# Nanobody mutations against Mu-like prophage protein gp16

The target is Mu-like prophage protein gp16: MLNNAYRKRLIALVHIGKTQLKMDEATYRLFLQNTVNKNSCNEMDQTDLHNVLQTMAKMGAKVQLPFWQNRPSPKADKKLYLAKITALLAKHHLPPQYADGIAKRAFNIDQVQWLTVWQLKKVIQMLSVYDRKNKL

Starting nanobody, numbered sequentially along the chain: EVQLVESGGGVVQPGGSLRLSCAASGFTFSKYSMYWYRQAAGIERELIASILNNGSTFYVDSVKGRFTISRDNSENTMYLQMNSLRAEDTGLYYCAATHYVNGKLTAYWGQGTLVTVSS

Backbone model:
């Protein structure tokens, strides 16, 4: 799946992005923990490295690979379901961590935005049960 | 006990302004780099601005020119002045503090203050 040359290219781009964004070591480590819950590139798989690079690009770094710059984002097909989750949380004044807690308990996935479409539908079902039980 | 307490969130129309504060206690404020992150539901919590312990600042492209981060070490408080607010700035704004020494990250997070930009 990930070959050694491609992995080395991705890691090099992460370090270029760190430099372009002028992240000191503390900022970089907090960024990695927040983005992918890892401490270093050594701990990251290809999905983690891609997520870090996409986030760095959103922040202003020039680190996107040409191939995937023109692809539709897989996360775009999740937008409707994430909007539904947002509405349910806001109705009940629940923090974003509540949905992340469901994702962790049900699927062992730390953040709700990392779920598949099927898993997102299950989170919506669980939040809808909560909505009925709390009369809100 | 370490506390980071955000305040200043509220409802504002597009084009409006808000000033957020993050009051810190329980650690040596001047030694820590400080951060504003924001999160809408279903979107990853994202760094938007930082101010390092040496005073250096950083902004992501989406807020450059509109937001200004600052800190007052004598008051143990960090600020975010937000001008020209847009609907996409709606979210829960967290402050964070870090210290990275000997390969170990110490990080603290606040509970967040809600900013809603709507007409």
């Amino acid at each position: 799946m990930l070959n050694n040359a491609y992995r080395k290219r991705l890691i090099a781009l992460v370090h270029i992005g760190k430099t372009q964004l002028k992240m000191d070591e503390a900022t970089y480590r907090l960024f990695l923990q927040n983005t992918v819950n890892k401490n270093s590139c050594n701990e990251m798989d290809q999905t983690d490295l891609h997520n870090v690079l996409q986030t760095m690009a959103k922040m202003g770094a020039k680190v996107q690979l040409p191939f995937w710059q023109n692809r539709p984002s897989p996360k775009a097909d999740k937008k409707l379901y994430l909007a539904k989750i947002t509405a349910l949380l806001a109705k009940h004044h629940l923090p974003p961590q509540y949905a992340d807690g469901i994702a962790k308990r049900a699927f062992n996935i730390d953040q709700v935005q990392w779920l598949t479409v099927w898993q997102l539908k299950k989170v919506i079902q669980m939040l809808s049960v909560y909505d009925r039980k709390n009369k809100l | 006990e370490v506390q980071l307490v955000e305040s200043g969130g509220g409802v504002v129309q597009p084009g409006g302004s808000l000033r957020l504060s993050c009051a810190a206690s329980g650690f040596t404020f001047s030694k820590y780099s400080m951060y504003w992150y924001r999160q809408a539901a279903g979107i990853e919590r994202e760094l938007i601005a930082s101010i390092l312990n040496n005073g250096s600042t950083f902004y992501v492209d989406s807020v450059k020119g509109r937001f200004t981060i600052s800190r007052d070490n004598s008051e143990n408080t960090m600020y975010l002045q937000m001008n020209s607010l847009r609907a996409e700035d709606t979210g829960l704004y967290y402050c964070a503090a870090t210290h990275y020494v000997n390969g170990k990250l110490t990080a603290y997070w606040g509970q967040g203050t809600l900013v809603t930009v709507s007409s």

All structures and effects described here come from computational prediction and scoring of the interface, not from measurement.

## Methionine in place of Phe58

Methionine in place of Phe58, in the binder's CDR2, is predicted to strengthen binding. The phenylalanine ring rests against target Leu21 and Met59, whereas methionine only grazes Leu21. A flexible hydrophobic chain may fit this patch more easily than a rigid ring, although the contacts alone do not explain the gain. This mutant becomes the reference, the design on which further mutations are made and judged.

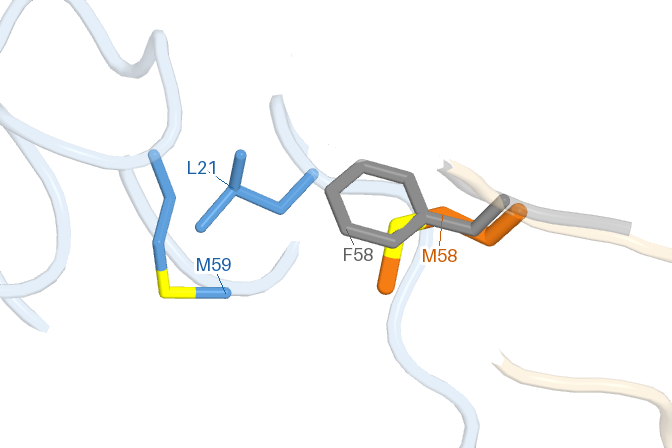
Binder Phe58 (old side chain, gray) and methionine (new, orange) beside target Leu21 and Met59 (blue). The close-ups each come from a single predicted structure, whose polar contacts are dashed; only those that persist from model to model count as bonds in the text.

## Serine in place of Thr98

With serine in place of Thr98 in CDR3, predicted affinity increases. Both side chains lie against target Leu30, but serine also forms a hydrogen bond to the backbone of target Ala26. Removing the methyl group probably lets the hydroxyl turn toward that backbone. Although binder Tyr37 loses its contact with Leu30, Ser98 joins Met58 in the reference.

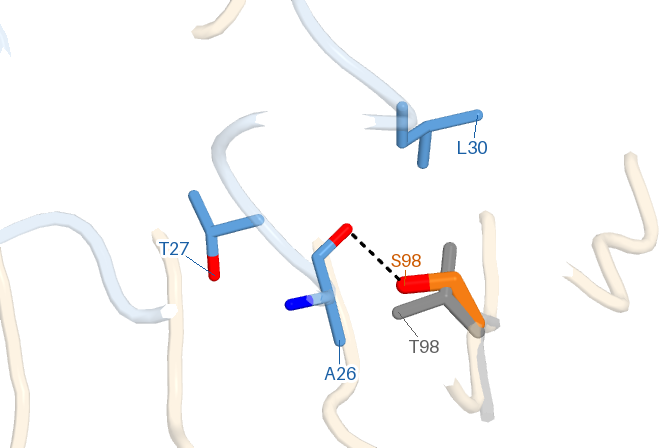
Serine in place of Thr98 near target Ala26, Thr27 and Leu30, with the old binder overlaid on the new pose.

## Glycine in place of Leu52

Glycine in place of Leu52 in CDR2 leaves predicted binding essentially unchanged. Leucine's contact with target Asp24 nearly vanishes, while binder Tyr35 gains a hydrogen bond to the backbone of target Ala26. A hydrocarbon against a carboxylate may contribute little, or the new bond may offset the loss. The reference keeps leucine.

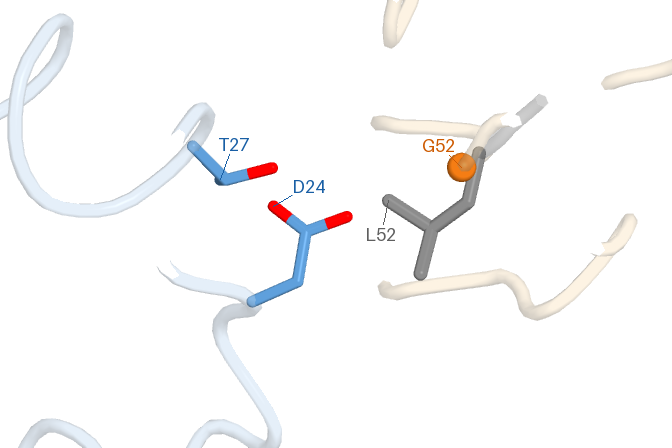
Glycine in place of Leu52 near target Asp24 and Thr27.

## Phenylalanine in place of Ser98, aspartate of Tyr100, isoleucine of Leu105

These three CDR3 mutations make predicted affinity far lower. In the reference, Ser98 bonds to target Ala26, Tyr100 covers target Glu25, Ala26 and Arg29, and Leu105 also meets Arg29. The mutant cannot be placed reliably, so its contacts are unknown. Phenylalanine may be too large, and aspartate may be repelled by Glu25, but neither effect is isolated.

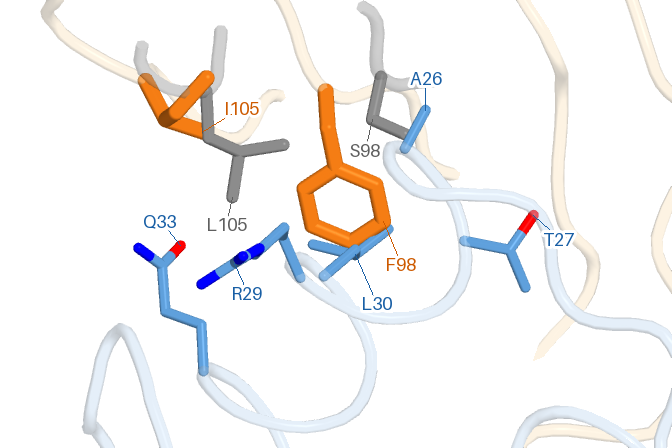
Phenylalanine in place of Ser98 and isoleucine in place of Leu105, overlaid on the reference pose near target Ala26, Arg29 and Leu30.

## Leucine in place of Ser33

Leucine in place of Ser33 in CDR1 is predicted to weaken binding greatly. Serine makes only a glancing contact with target Asp24, and the mutant has no dependable binding arrangement. The likely reading is that a branched hydrophobic group does not fit beside this acidic residue. Even a position with little contact can be tightly constrained.

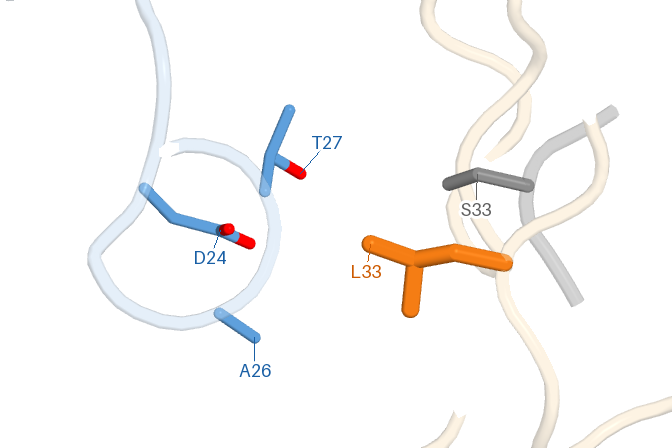
Leucine in place of Ser33 near target Asp24, Ala26 and Thr27.

## Threonine in place of Lys31

Predicted affinity stays about the same with threonine in place of Lys31 in CDR1. Neither residue touches the target consistently, which probably explains why shortening the chain and removing its charge matters so little. Lysine is retained.

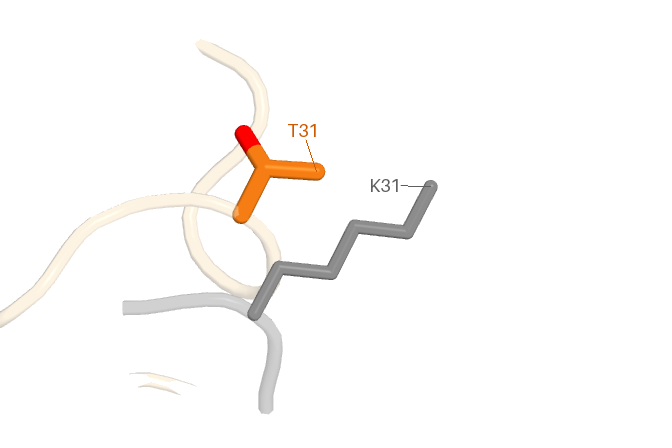
Threonine in place of Lys31, with no target residue near enough to draw.

## Arginine in place of His99 and Tyr100, phenylalanine of Leu105

This CDR3 triple mutant is inferior by the score. Arg99, like histidine, only brushes target Ala26. Phe105 extends leucine's contact with target Arg29 to Ala26, Leu30 and Gln33. Binder Arg100 forms a salt bridge with target Glu25, but gives up tyrosine's packing against Arg29 and brings a positive charge near it. That repulsion may outweigh the added contacts, though the three effects cannot be separated.

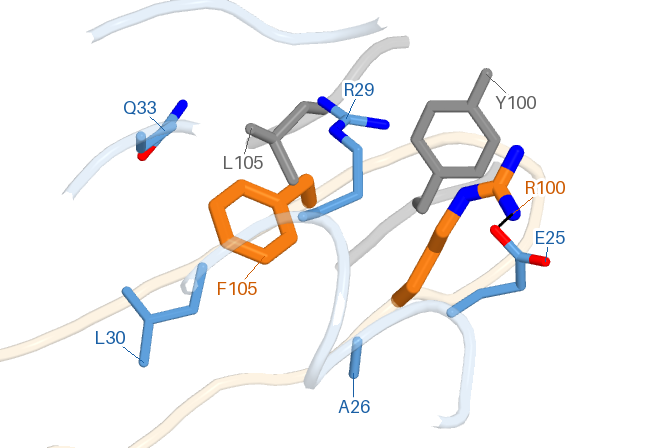
Arginine in place of Tyr100 and phenylalanine in place of Leu105 near target Glu25, Arg29, Leu30 and Gln33.

## Proline in place of Tyr100

Predicted binding is sharply reduced by proline in place of Tyr100. The aromatic ring spans Glu25, Ala26 and Arg29 on the target helix, while proline reaches only Ala26. Binder Ser98 also loses its hydrogen bond to the Ala26 backbone, suggesting that proline's restricted backbone reshapes CDR3 beyond the mutated position.

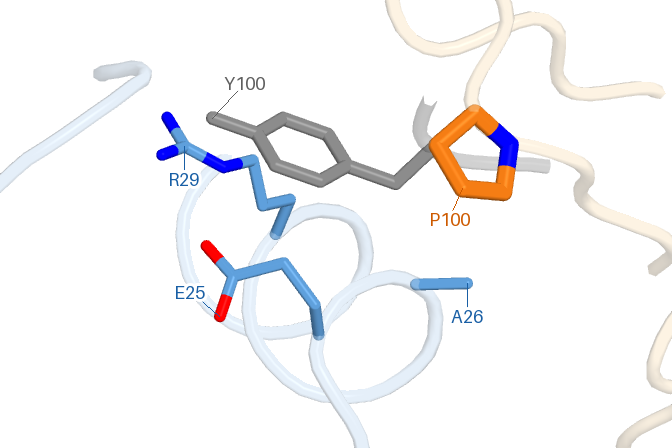
Proline in place of Tyr100 beside target Glu25, Ala26 and Arg29.

## Lysine in place of Ala96

With lysine in place of Ala96, at the base of CDR3, predicted affinity decreases steeply. Alanine lightly touches target Leu30, and the mutant yields no trustworthy complex. A long, charged chain probably finds neither room nor a polar partner beside this hydrophobic surface.

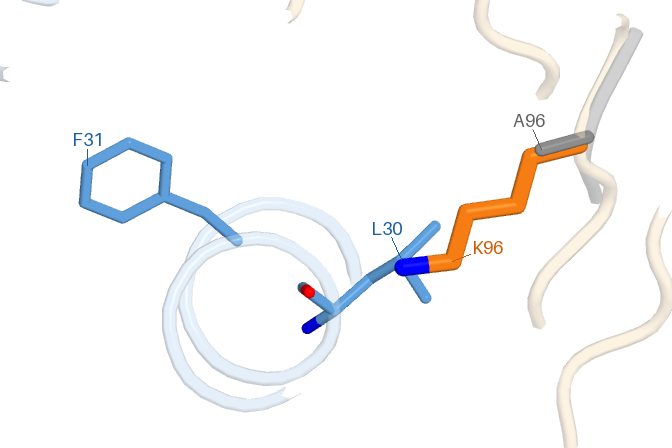
Lysine in place of Ala96, overlaid on the reference pose near target Leu30 and Phe31.

## Glycine in place of Ser56, glutamine of Thr57, phenylalanine of Met58

Together, these CDR2 mutations are predicted to weaken binding. Positions 56 and 57 have no persistent target contact before or after. Phe58 restores the packing against target Leu21 and Met59, where methionine only skims Leu21. The result agrees with the earlier preference for methionine, although the other mutations could also affect the loop.

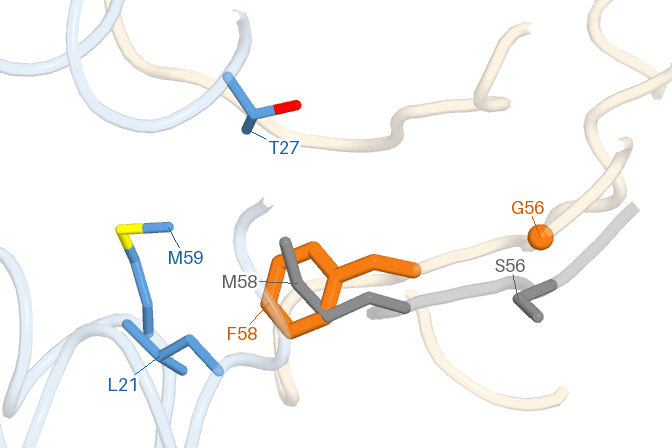
Phenylalanine in place of Met58 and glycine in place of Ser56, shown with target Leu21, Thr27 and Met59.

## Glutamine in place of Asn53, threonine of Ser98 and Leu105

This mutant is far inferior by the score. Position 53 in CDR2 has no steady target contact in either form, and Thr105 still meets target Arg29. Thr98 sits against target Ala26 and Leu30 but lacks serine's hydrogen bond, while binder Tyr37 regains contact with Leu30. Reversing the earlier serine mutation plausibly explains part of the loss, but the contacts do not account for its size.

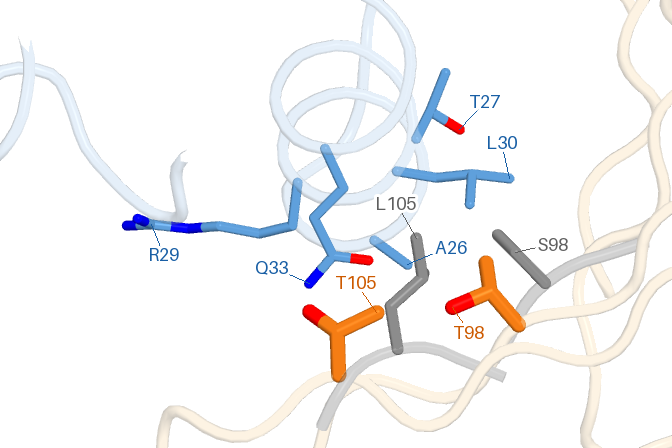
Threonine in place of both Ser98 and Leu105 near target Ala26, Arg29 and Leu30.

## Aspartate in place of Tyr35, arginine of Ser98, phenylalanine of Leu105

Predicted affinity is much lower with these CDR1 and CDR3 mutations. In the reference, Tyr35 forms hydrogen bonds to target Thr27, Ser98 bonds to target Ala26, and Leu105 leans on target Arg29. The mutant's placement is too uncertain to assign contacts. Arginine may overfill serine's site, but no single mutation can be blamed.

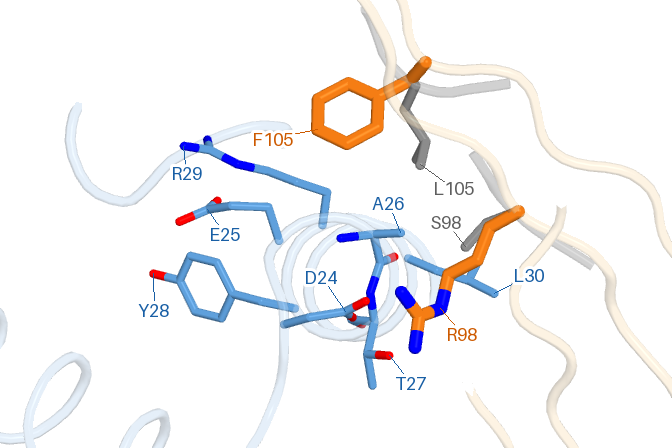
Arginine in place of Ser98 and phenylalanine in place of Leu105, overlaid on the reference pose along target Asp24 to Leu30.

## Histidine in place of Ser33, arginine of Tyr100, glutamate of Leu105

This combination greatly reduces predicted binding, and no reliable complex emerges. Histidine adds bulk near target Asp24, where leucine is poorly tolerated, and arginine replaces the ring lying on target Glu25 and Arg29. Binder Glu105 could in principle pair with Arg29, which leucine contacts, but any such benefit is insufficient.

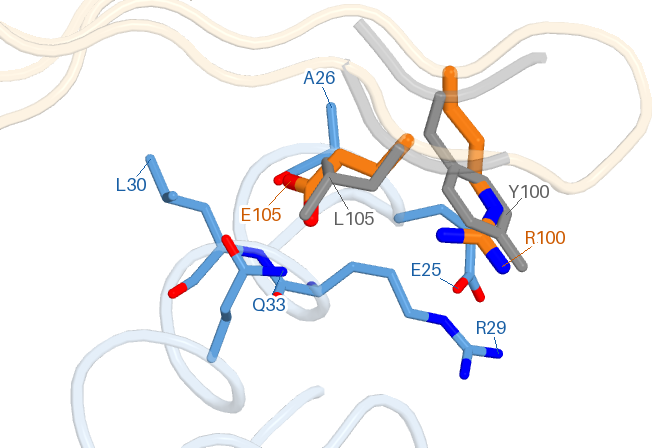
Arginine in place of Tyr100 and glutamate in place of Leu105, overlaid on the reference pose near target Glu25, Arg29 and Gln33.

## Isoleucine in place of Met58

Isoleucine in place of Met58 lowers predicted affinity. Methionine's light contact with target Leu21 gives way to packing against Lys22 in the adjoining target loop. Isoleucine and phenylalanine are both hydrophobic and both rank below methionine, so its slender, unbranched shape may be what suits this site.

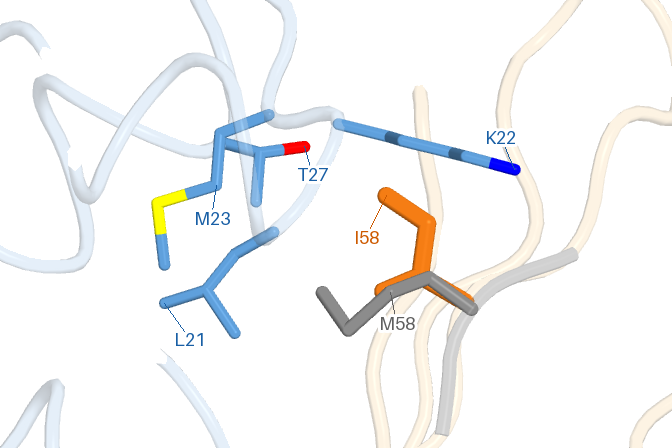
Isoleucine in place of Met58 near target Leu21, Lys22 and Met23.

## Tryptophan in place of Tyr100

Tryptophan in place of Tyr100 is about equal by the score. It covers the same target residues, Glu25, Ala26 and Arg29, suggesting that a broad aromatic face matters more than tyrosine's hydroxyl. Tyrosine stays in the reference.

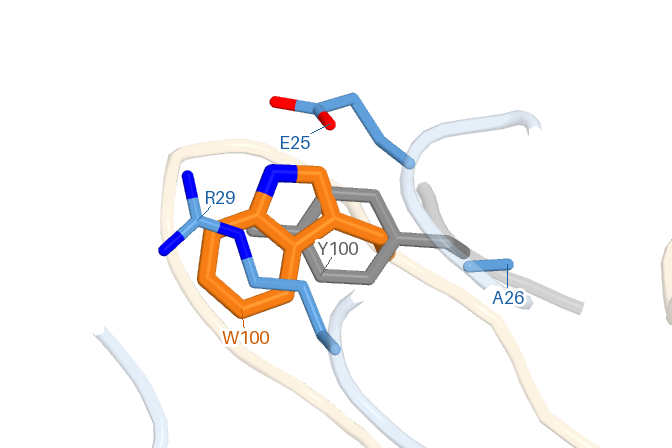
Tryptophan in place of Tyr100 beside target Glu25, Ala26 and Arg29.

## Aspartate in place of Tyr35, glycine of Leu52, arginine of His99

Predicted binding is improved by these mutations, one in each CDR. Asp35 keeps a hydrogen bond to target Thr27 but loses tyrosine's bond to that residue's backbone and its packing against Thr27 and Leu30. Gly52 largely withdraws from target Asp24, and Arg99, like histidine, only grazes target Ala26.

New contacts appear elsewhere: binder Tyr37 bonds to the backbone of target Phe31, binder Leu47 rests against Phe31, and binder Ser50 bonds to Thr27. Smaller side chains may let this face settle closer to the helix. Gly52 alone is neutral and the other mutations are not isolated, so the credit belongs to the combination, which becomes the reference.

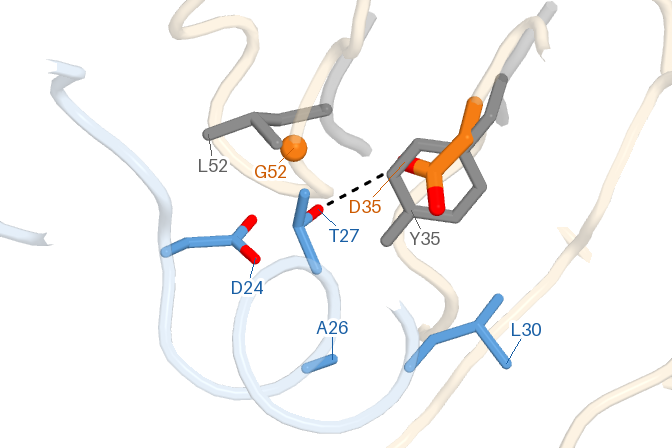
Aspartate in place of Tyr35 and glycine in place of Leu52 near target Asp24, Thr27 and Leu30.

## Asparagine in place of Asp35

Asparagine in place of Asp35 leaves predicted affinity roughly level. The amide preserves the hydrogen bond to target Thr27, while binder Ala107 loses contact with target Leu30. Hydrogen bonding therefore seems to matter more here than negative charge. The reference keeps aspartate.

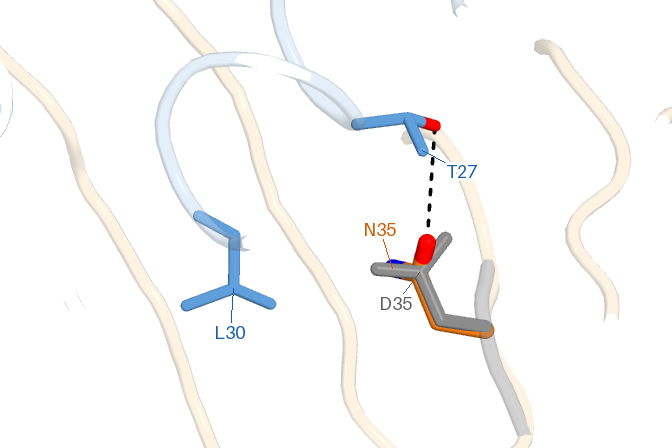
Asparagine in place of Asp35 near target Thr27 and Leu30, with the old binder overlaid on the new pose.

## The design carrying Asp35, Gly52, Met58, Ser98 and Arg99

The best design overall carries these five mutations. Its predicted affinity is far higher than that of the starting nanobody, and its interface is modelled with confidence.

Final sequence: EVQLVESGGGVVQPGGSLRLSCAASGFTFSKYSMDWYRQAAGIERELIASIGNNGSTMYVDSVKGRFTISRDNSENTMYLQMNSLRAEDTGLYYCAASRYVNGKLTAYWGQGTLVTVSS

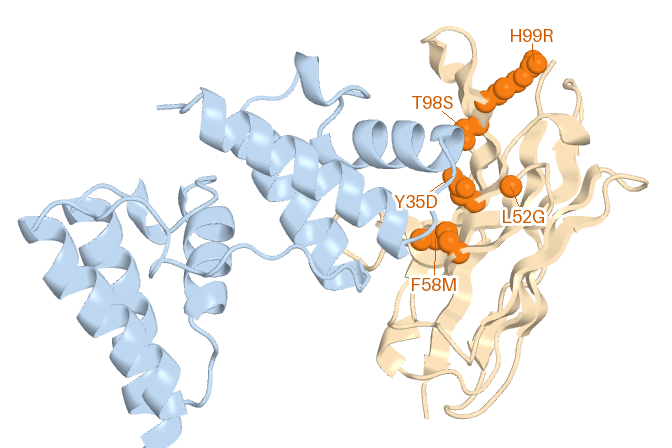
The final complex, with the target pale blue, the binder pale orange and side chains that differ from the start as orange spheres.

## What this target wants from a binder

The predictions favor a close fit along the target helix from Glu25 to Asn34. In the binder, that means an aromatic ring at 100 across target Glu25, Ala26 and Arg29, and serine at 98 to reach the Ala26 backbone. Binder Leu105, Ala107 and Trp109 provide hydrophobic surface for target Leu30.

Short polar side chains suit the neighboring surface: binder Ser33 bonds to target Asp24, while Ser50 and, alongside Gly52 and Arg99, aspartate or asparagine at 35 bond to target Thr27. Flexible methionine is favored at 58, where it lies along target Leu21 to Met23 in the final complex. The unmutated framework also participates, with Tyr37 and Arg45 at target Asn34, and Leu47, Val60 and Asp61 around target Met59.

The predictions disfavor leucine at 33, lysine at 96, proline at 100, threonine at 98, and phenylalanine or isoleucine at 58. Bulky residues at 98 and charged ones at 100 also look unfavorable, though that evidence comes only from combined mutations.